The target is the putative catalytic core domain-containing protein of the NTP pyrophosphohydrolase MazG type, from Pseudomonadota.

Target sequence: MNREQYLLVCLAEECAEVAQRVSKALRFGLDEIQPGQKLTNSQRITQELNDLAAVAEMLIADKSIDGLQRGAVDAKKAKVKAFMAYSVQCGTLTPESK

Starting antibody Fv, with each chain numbered sequentially: VH: QVQLVQSGAEVKKPGASVKVSCKASGYTYTYYLIHWVRQAPGQGLEYMGWIYYEDGATNYAQKFQGRVTMTRDTSISTVYMEVRRLRSDDTAVYYCATSYSGKSVWGQGTLVTVSS VL: DIVMTQSPSSLSASVGDRVTITCRASQNIGKRLHWYQHEPGKAPKLLIYAASKLGGGVTSRFSGSGSGTDFTLTISTLQPEDFATYYCLQLGDLPYTFGGGTKVDIK

Backbone model:
Amino acid sequence: MNREQYLLVCLAEECAEVAQRVSKALRFGLDEIQPGQKLTNSQRITQELNDLAAVAEMLIADKSIDGLQRGAVDAKKAKVKAFMAYSVQCGTLTPESK
Amino acid sequence: QVQLVQSGAEVKKPGASVKVSCKASGYTYTYYLIHWVRQAPGQGLEYMGWIYYEDGATNYAQKFQGRVTMTRDTSISTVYMEVRRLRSDDTAVYYCATSYSGKSVWGQGTLVTVSS
Amino acid sequence: DIVMTQSPSSLSASVGDRVTITCRASQNIGKRLHWYQHEPGKAPKLLIYAASKLGGGVTSRFSGSGSGTDFTLTISTLQPEDFATYYCLQLGDLPYTFGGGTKVDIK
């Protein structure tokens, strides 16, 4: 396994850690602290995102992948907002009163 | 029950701008869009874009990019749609709309006439 | 942009007829398609959402089907109040786009 392959494995592992922390947050609550731990599930999600970003930055520095692009991020945000509104229409997302 | 009430009909000359208001009454919701749709005489419905009420983010159909601006004033539960550099083919009825719980709520429509 | 091809562009039918209208999307949109009824002088009315779900307060004479690229609106027994123009709207990708419309006239 070369350096690029090794870092891609690390990236995949960090993605899995983020998904696991999100699952625990949904099962037990964002502000829950697991027995024997010091961080909330919310804080652990941020920790795993930082770890993911670190590996991504190493890959970007190696030119194995491109850096994040603001235009693509903003386009995804627009799609997520539209899909949230669609989900409210379909009854799969509960709107909140202000 | 949500209602959308639009501003009245407008007559404009080519090159001018028009700003149509759409006031919401009833529930204020998170995660909702206000859509803008128009219909020119003898034509079908044309989707213009949306504004996300909570933070003012917008998405415009490519045809309207650069000429249309959508804004909102949360203090009076109102969104605005402005079309600049009007042409005669912008003559249409303009609708605002929103949706929730399997329903669609539309404003009454605003006729904008562009003539020299 | 996703192109919605709606057919027919117009049709003539009698009260009591079964009417079928189709929309085809230029790419897969899953079930993210709505059907609207539009009478001149009124705002559009939602009939069907998410390809097949009946809008609130809409009579069960209307039904929708389809997934992916091909979608159908059916009026089982046409009534006098159903003479209008019908539009599909795709919500599969931004920007949202309407089909060209189908005018249903009495004959």

Every structure and outcome here is a computer prediction, and none is a laboratory measurement.

We begin with heavy Y52V/light G92S, and predicted affinity is much lower than for the starting design. Heavy Tyr52 lies against the target's Lys81, while light Gly92 has no lasting contact. Valine may be too short to cover the lysine's long hydrocarbon stem, but the variant cannot be placed reliably on the target, so that is an inference.

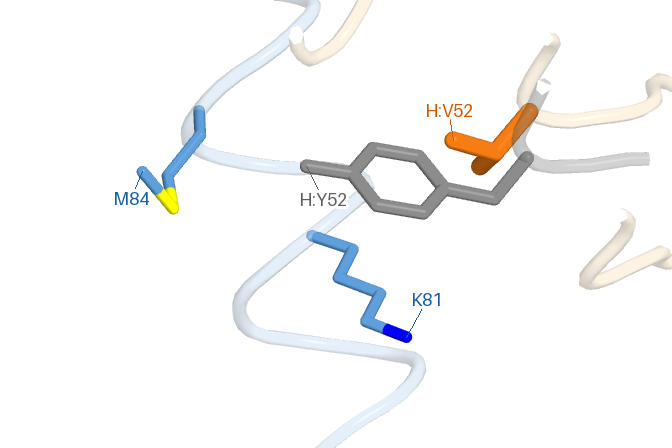
Heavy Y52V near target Lys81 and Met84, with the old side chain gray, the new one orange and target residues blue. In every panel, a dashed line is a polar contact in that particular model; the text counts only contacts that most of the models share.

Next, heavy Y31S/G102F with light G92T/L94Q is predicted to bind more weakly. In the starting design, heavy Tyr31 rests on target Met84, Val88, Leu93 and Pro95, and light Leu94 on target Ala78 and Lys79. Polar replacements plausibly sacrifice that nonpolar packing, though no dependable binding mode emerges.

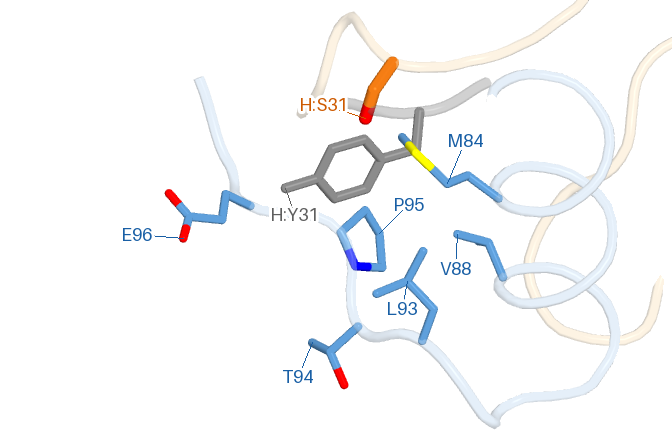
Heavy Y31S beside target Met84, Val88, Leu93 and Pro95.

Heavy S101Y/G102S, in CDR-H3, is expected to enhance affinity. Both original residues make backbone hydrogen bonds, to target Val88 and Gln89 respectively. Those go, and heavy Ser102 only grazes Gln89, but heavy Tyr101 now leans on target Pro95. Aromatic rings pair well with proline, which may repay the loss. This becomes the current lead.

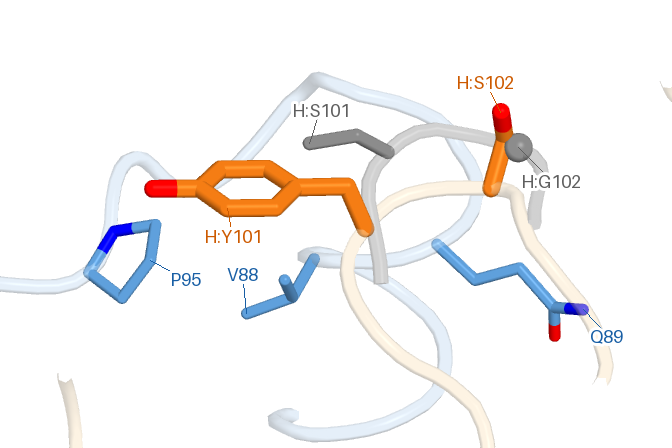
Heavy S101Y/G102S with target Val88, Gln89 and Pro95.

Heavy Y29N/Y101H with light A50K/L91W is predicted to be strongly deleterious. The step removes two tyrosines from target Pro95 and adds bulk beside target Tyr86. Either lost packing or crowding could matter; the modelled complex is too uncertain to say.

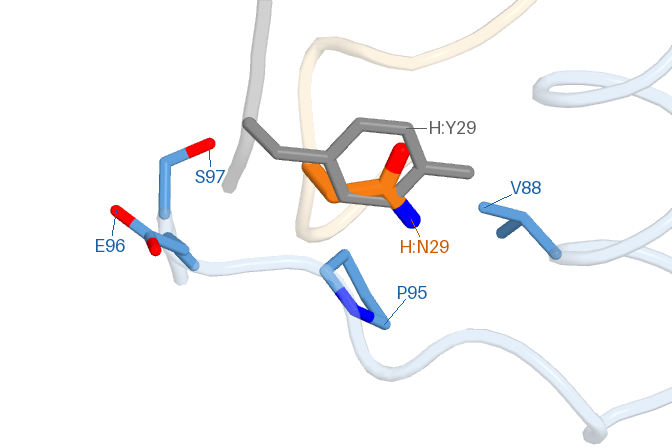
Heavy Y29N near target Val88, Pro95 and Glu96.

With heavy Y29L/L33A/D55S and light D93S, predicted affinity is far lower. In the current lead, heavy Leu33 covers target Ala82 and Ala85, while heavy Asp55 and light Asp93 form salt bridges with target Lys81 and Lys79. Serine cannot supply that charge pairing, one possible reason why no convincing complex results.

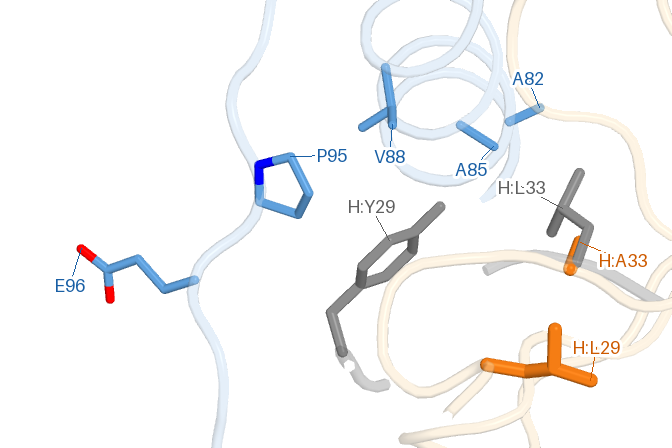
Heavy L33A/Y29L overlaid on the earlier pose, with target Ala82, Ala85 and Pro95.

The pair heavy L33G/Y101R is predicted to be very harmful. Glycine leaves nothing to cover the two target alanines, and a flexible, charged arginine replaces the ring on target Pro95. Both could loosen the fit, though the new contacts cannot be trusted.

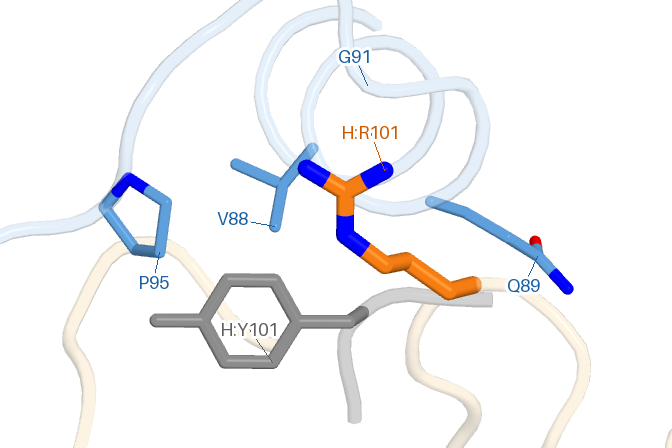
Heavy Y101R near target Val88, Gln89, Gly91 and Pro95.

Heavy L33N/light L94F is expected to reduce affinity sharply, with no credible placement. Asparagine is near leucine in size, but its amide finds no hydrogen-bond partner in alanine's methyl group. Alanine, glycine and asparagine at heavy 33 all accompany large losses, suggesting a need for nonpolar bulk, although none is tested alone.

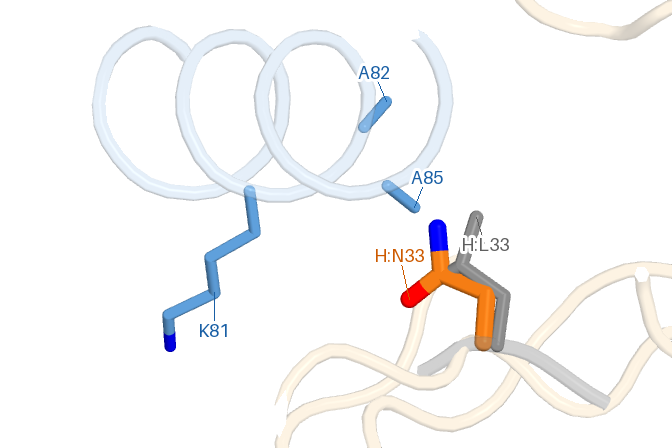
Heavy L33N facing target Lys81, Ala82 and Ala85.

Now take heavy Y31V/Y52E/S102Q with light R32E, which is predicted to bind far more weakly. Two contacting tyrosines disappear, and the charge reverses where light Arg32 lies on target Phe83 and Tyr86. Glutamate might seem a natural partner for target Lys81, yet this combination yields no well-defined complex.

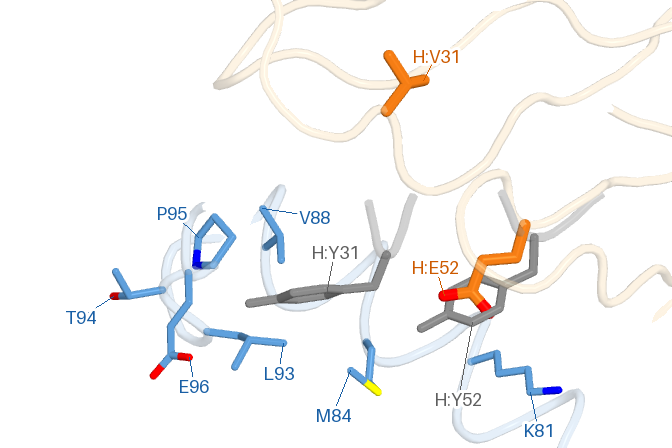
Heavy Y31V/Y52E superimposed on the earlier pose, with target Lys81, Met84, Val88 and Pro95.

For heavy A57Q/S102K, predicted affinity is higher. Heavy Ala57, in CDR-H2, simply touches target Lys81. The longer glutamine lies along target Ala78 and Lys81 and hydrogen-bonds to both Lys81 and the backbone of target Asp74. Meanwhile, heavy Lys102 and Lys103 form backbone hydrogen bonds with target Gln89, and heavy Tyr101 gains target Cys90 and Gly91. Either replacement may contribute, and both enter the current lead.

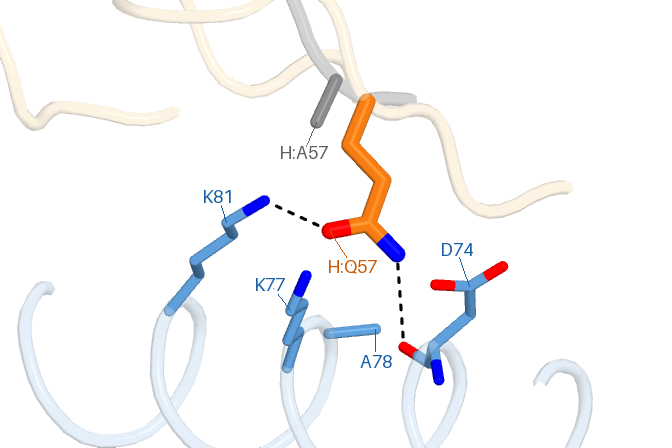
Heavy A57Q with target Asp74, Lys77, Ala78 and Lys81.

Heavy K103E with light Y49W/L91I/L94N is predicted to be highly deleterious. Light Trp49 and Ile91 add packing on target Gln89 and Tyr86, respectively. However, heavy 103 loses its bond to Gln89, heavy Tyr101 leaves target Cys90 and Gly91, and light Asn94 only skims the patch that leucine covered. The losses appear to outweigh the gains.

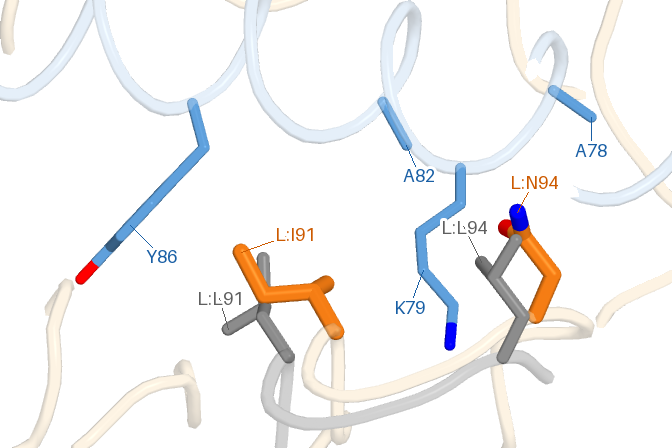
Light L94N/L91I with target Ala78, Lys79, Ala82 and Tyr86.

The step heavy Y53P/light R32Y is expected to reduce affinity. Heavy 53 stays out of contact, and light Tyr32 meets target Phe83 and Tyr86 just as arginine did. The shift is in CDR-H1: heavy Tyr32 gains target Val88 and Pro95, while heavy Tyr29 leaves Pro95 and heavy Tyr31 loses target Met84 and a hydrogen bond to the backbone of target Glu96.

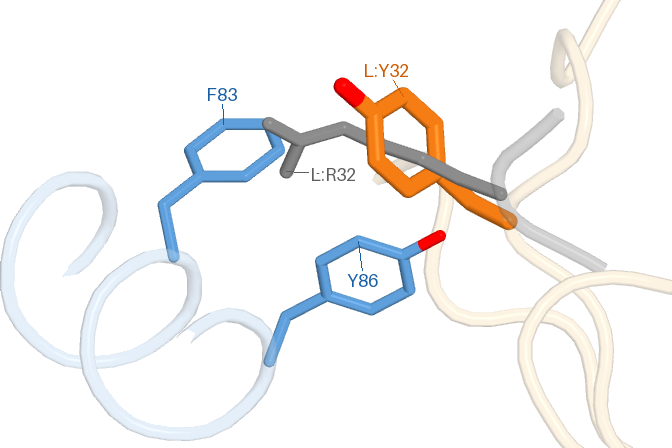
Light R32Y beside target Phe83 and Tyr86.

With heavy Y100H/light G92R, predicted affinity is lower. Heavy 100 is marginal both before and after, and light Arg92 just brushes target Phe83. Heavy Ser104 even gains a hydrogen bond to target Gln89, so the contacts do not explain the decline.

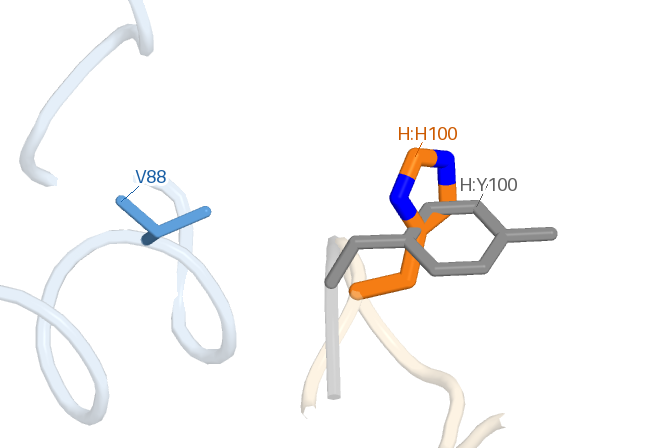
Heavy Y100H near target Val88.

Heavy Y53P/S99G/Y100H with light R32Y is predicted to be beneficial. Three of these replacements have just appeared in losing steps; the new one, heavy S99G, actually lessens contact with target Gln89. CDR-H1 shifts much as before, and heavy Thr28 now also meets target Glu96. Perhaps glycine lets CDR-H3 accommodate the other changes, but its effect is not isolated. All four join the current lead.

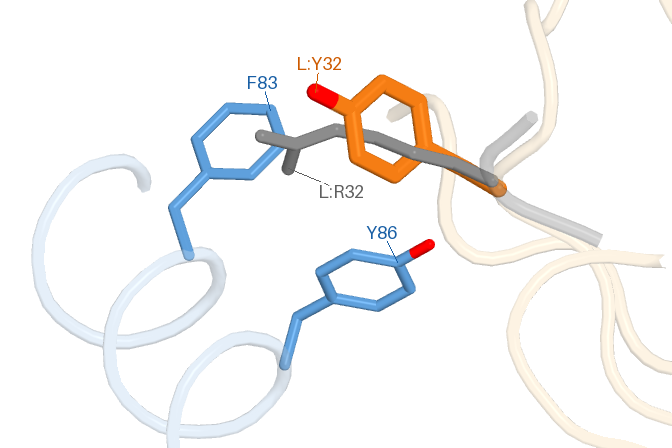
Light R32Y with target Phe83 and Tyr86.

Light G92R/D93N is predicted to be neutral. Light Asp93 by now hardly reaches target Lys79, so losing its charge probably costs little, and light Arg92, like the glycine, only grazes target Phe83. The current lead stays.

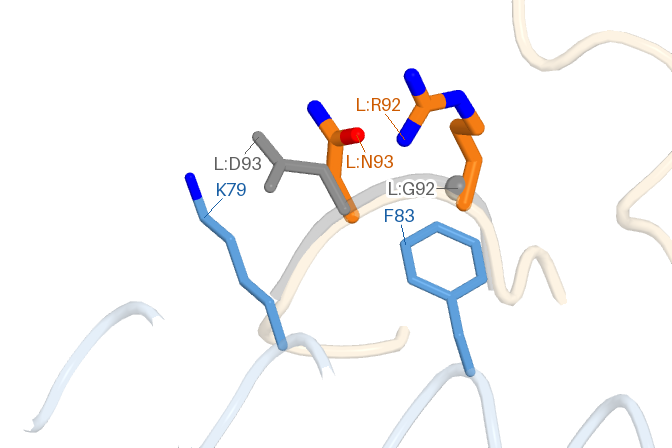
Light G92R/D93N near target Lys79 and Phe83.

Heavy Y31I/D55T is predicted to bind much more weakly and has no reliable pose. It removes a ring from target Pro95 and the charge that pairs with target Lys81. Serine, valine and isoleucine at heavy 31 all occur in losing steps, which hints that the ring matters beyond mere hydrophobicity.

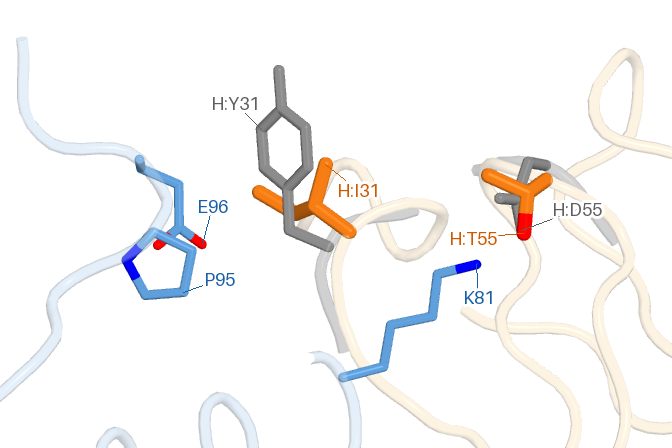
Heavy Y31I/D55T placed on the earlier pose, with target Lys81, Pro95 and Glu96.

For heavy T28N/K102L, predicted affinity is far lower. Heavy Leu102 keeps the backbone bond to target Gln89. But heavy Asn28 leaves target Glu96, and heavy Tyr32 loses both its packing and its hydrogen bond there. That weakened hold is a plausible cause, though the missing lysine may also count.

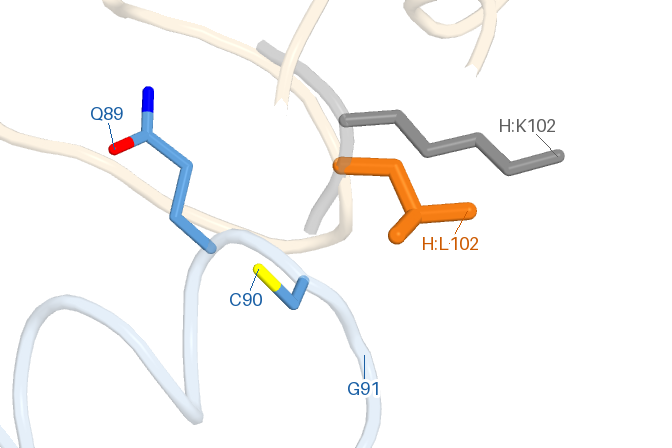
Heavy K102L with target Gln89, Cys90 and Gly91.

Heavy Y52D/S104G is expected to reduce affinity greatly, leaving the placement uncertain. Heavy Ser104 scarcely reaches target Gln89, so suspicion falls on the ring lost from target Lys81. As with glutamate, an acid here seems no substitute for packing.

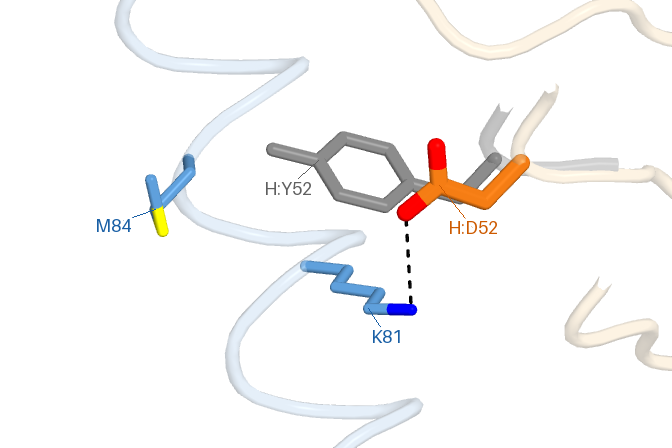
Heavy Y52D near target Lys81 and Met84.

Heavy Y52H/S104K is predicted to be severely harmful, again without a trustworthy complex. Histidine keeps a ring beside target Lys81, but a smaller, more polar one. Valine, glutamate, aspartate and histidine may all lack tyrosine's broad face, though each comes with other replacements.

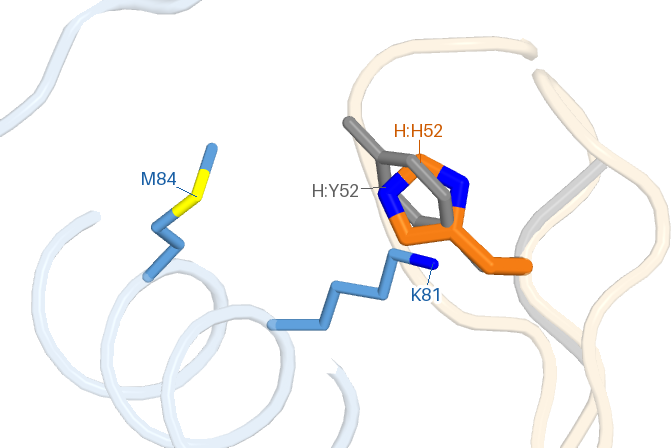
Heavy Y52H overlaid on the earlier pose, with target Lys81 and Met84.

The best design overall carries heavy Y53P/A57Q/S99G/Y100H/S101Y/G102K and light R32Y. It is predicted to bind much more tightly than the starting design, with a confidently modelled interface.

Its sequence: VH: QVQLVQSGAEVKKPGASVKVSCKASGYTYTYYLIHWVRQAPGQGLEYMGWIYPEDGQTNYAQKFQGRVTMTRDTSISTVYMEVRRLRSDDTAVYYCATGHYKKSVWGQGTLVTVSS VL: DIVMTQSPSSLSASVGDRVTITCRASQNIGKYLHWYQHEPGKAPKLLIYAASKLGGGVTSRFSGSGSGTDFTLTISTLQPEDFATYYCLQLGDLPYTFGGGTKVDIK

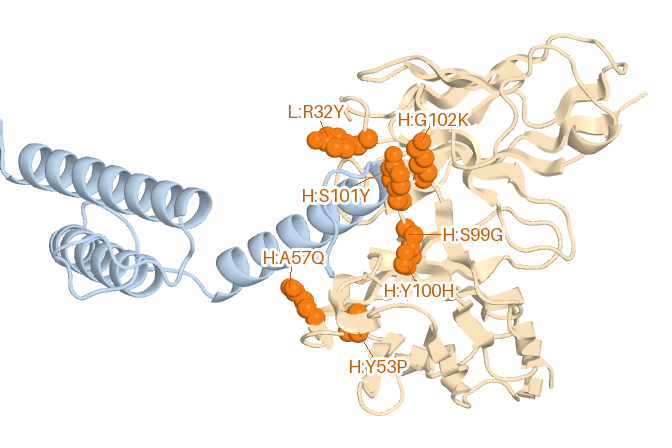
The whole final complex, target pale blue and binder pale orange, with side chains that differ from the start as orange spheres.

So what does this target want? The predictions favor a binder that covers the helical surface from target Asp74 to Cys90 and holds the loop beyond it. Around target Lys81, they favor aromatic packing from heavy Trp50 and Tyr52, a negative charge at heavy 55, and a long hydrogen-bonding side chain such as heavy Gln57. Heavy Leu33 and light Leu94 supply nonpolar cover for the stretch containing target Ala78, Ala82 and Ala85.

Further along, light Tyr32, His34 and Ala50 meet target Tyr86, and light Tyr49 and heavy Tyr101 lie on target Cys90. Target Gln89 takes hydrogen bonds from light His34 and through backbone contacts at heavy 102 and 103. On the loop, the predictions favor tyrosines at heavy 31 and 32 against target Pro95, with heavy Thr28 and Tyr32 holding target Glu96.

They disfavor combinations that shrink the contacting tyrosines, make the leucines small or polar, or remove the charge of heavy Asp55, whereas light 92 and 93 look tolerant in the best design. Since every step changes several residues, these preferences remain inferences, and the same replacement can fare differently in different company.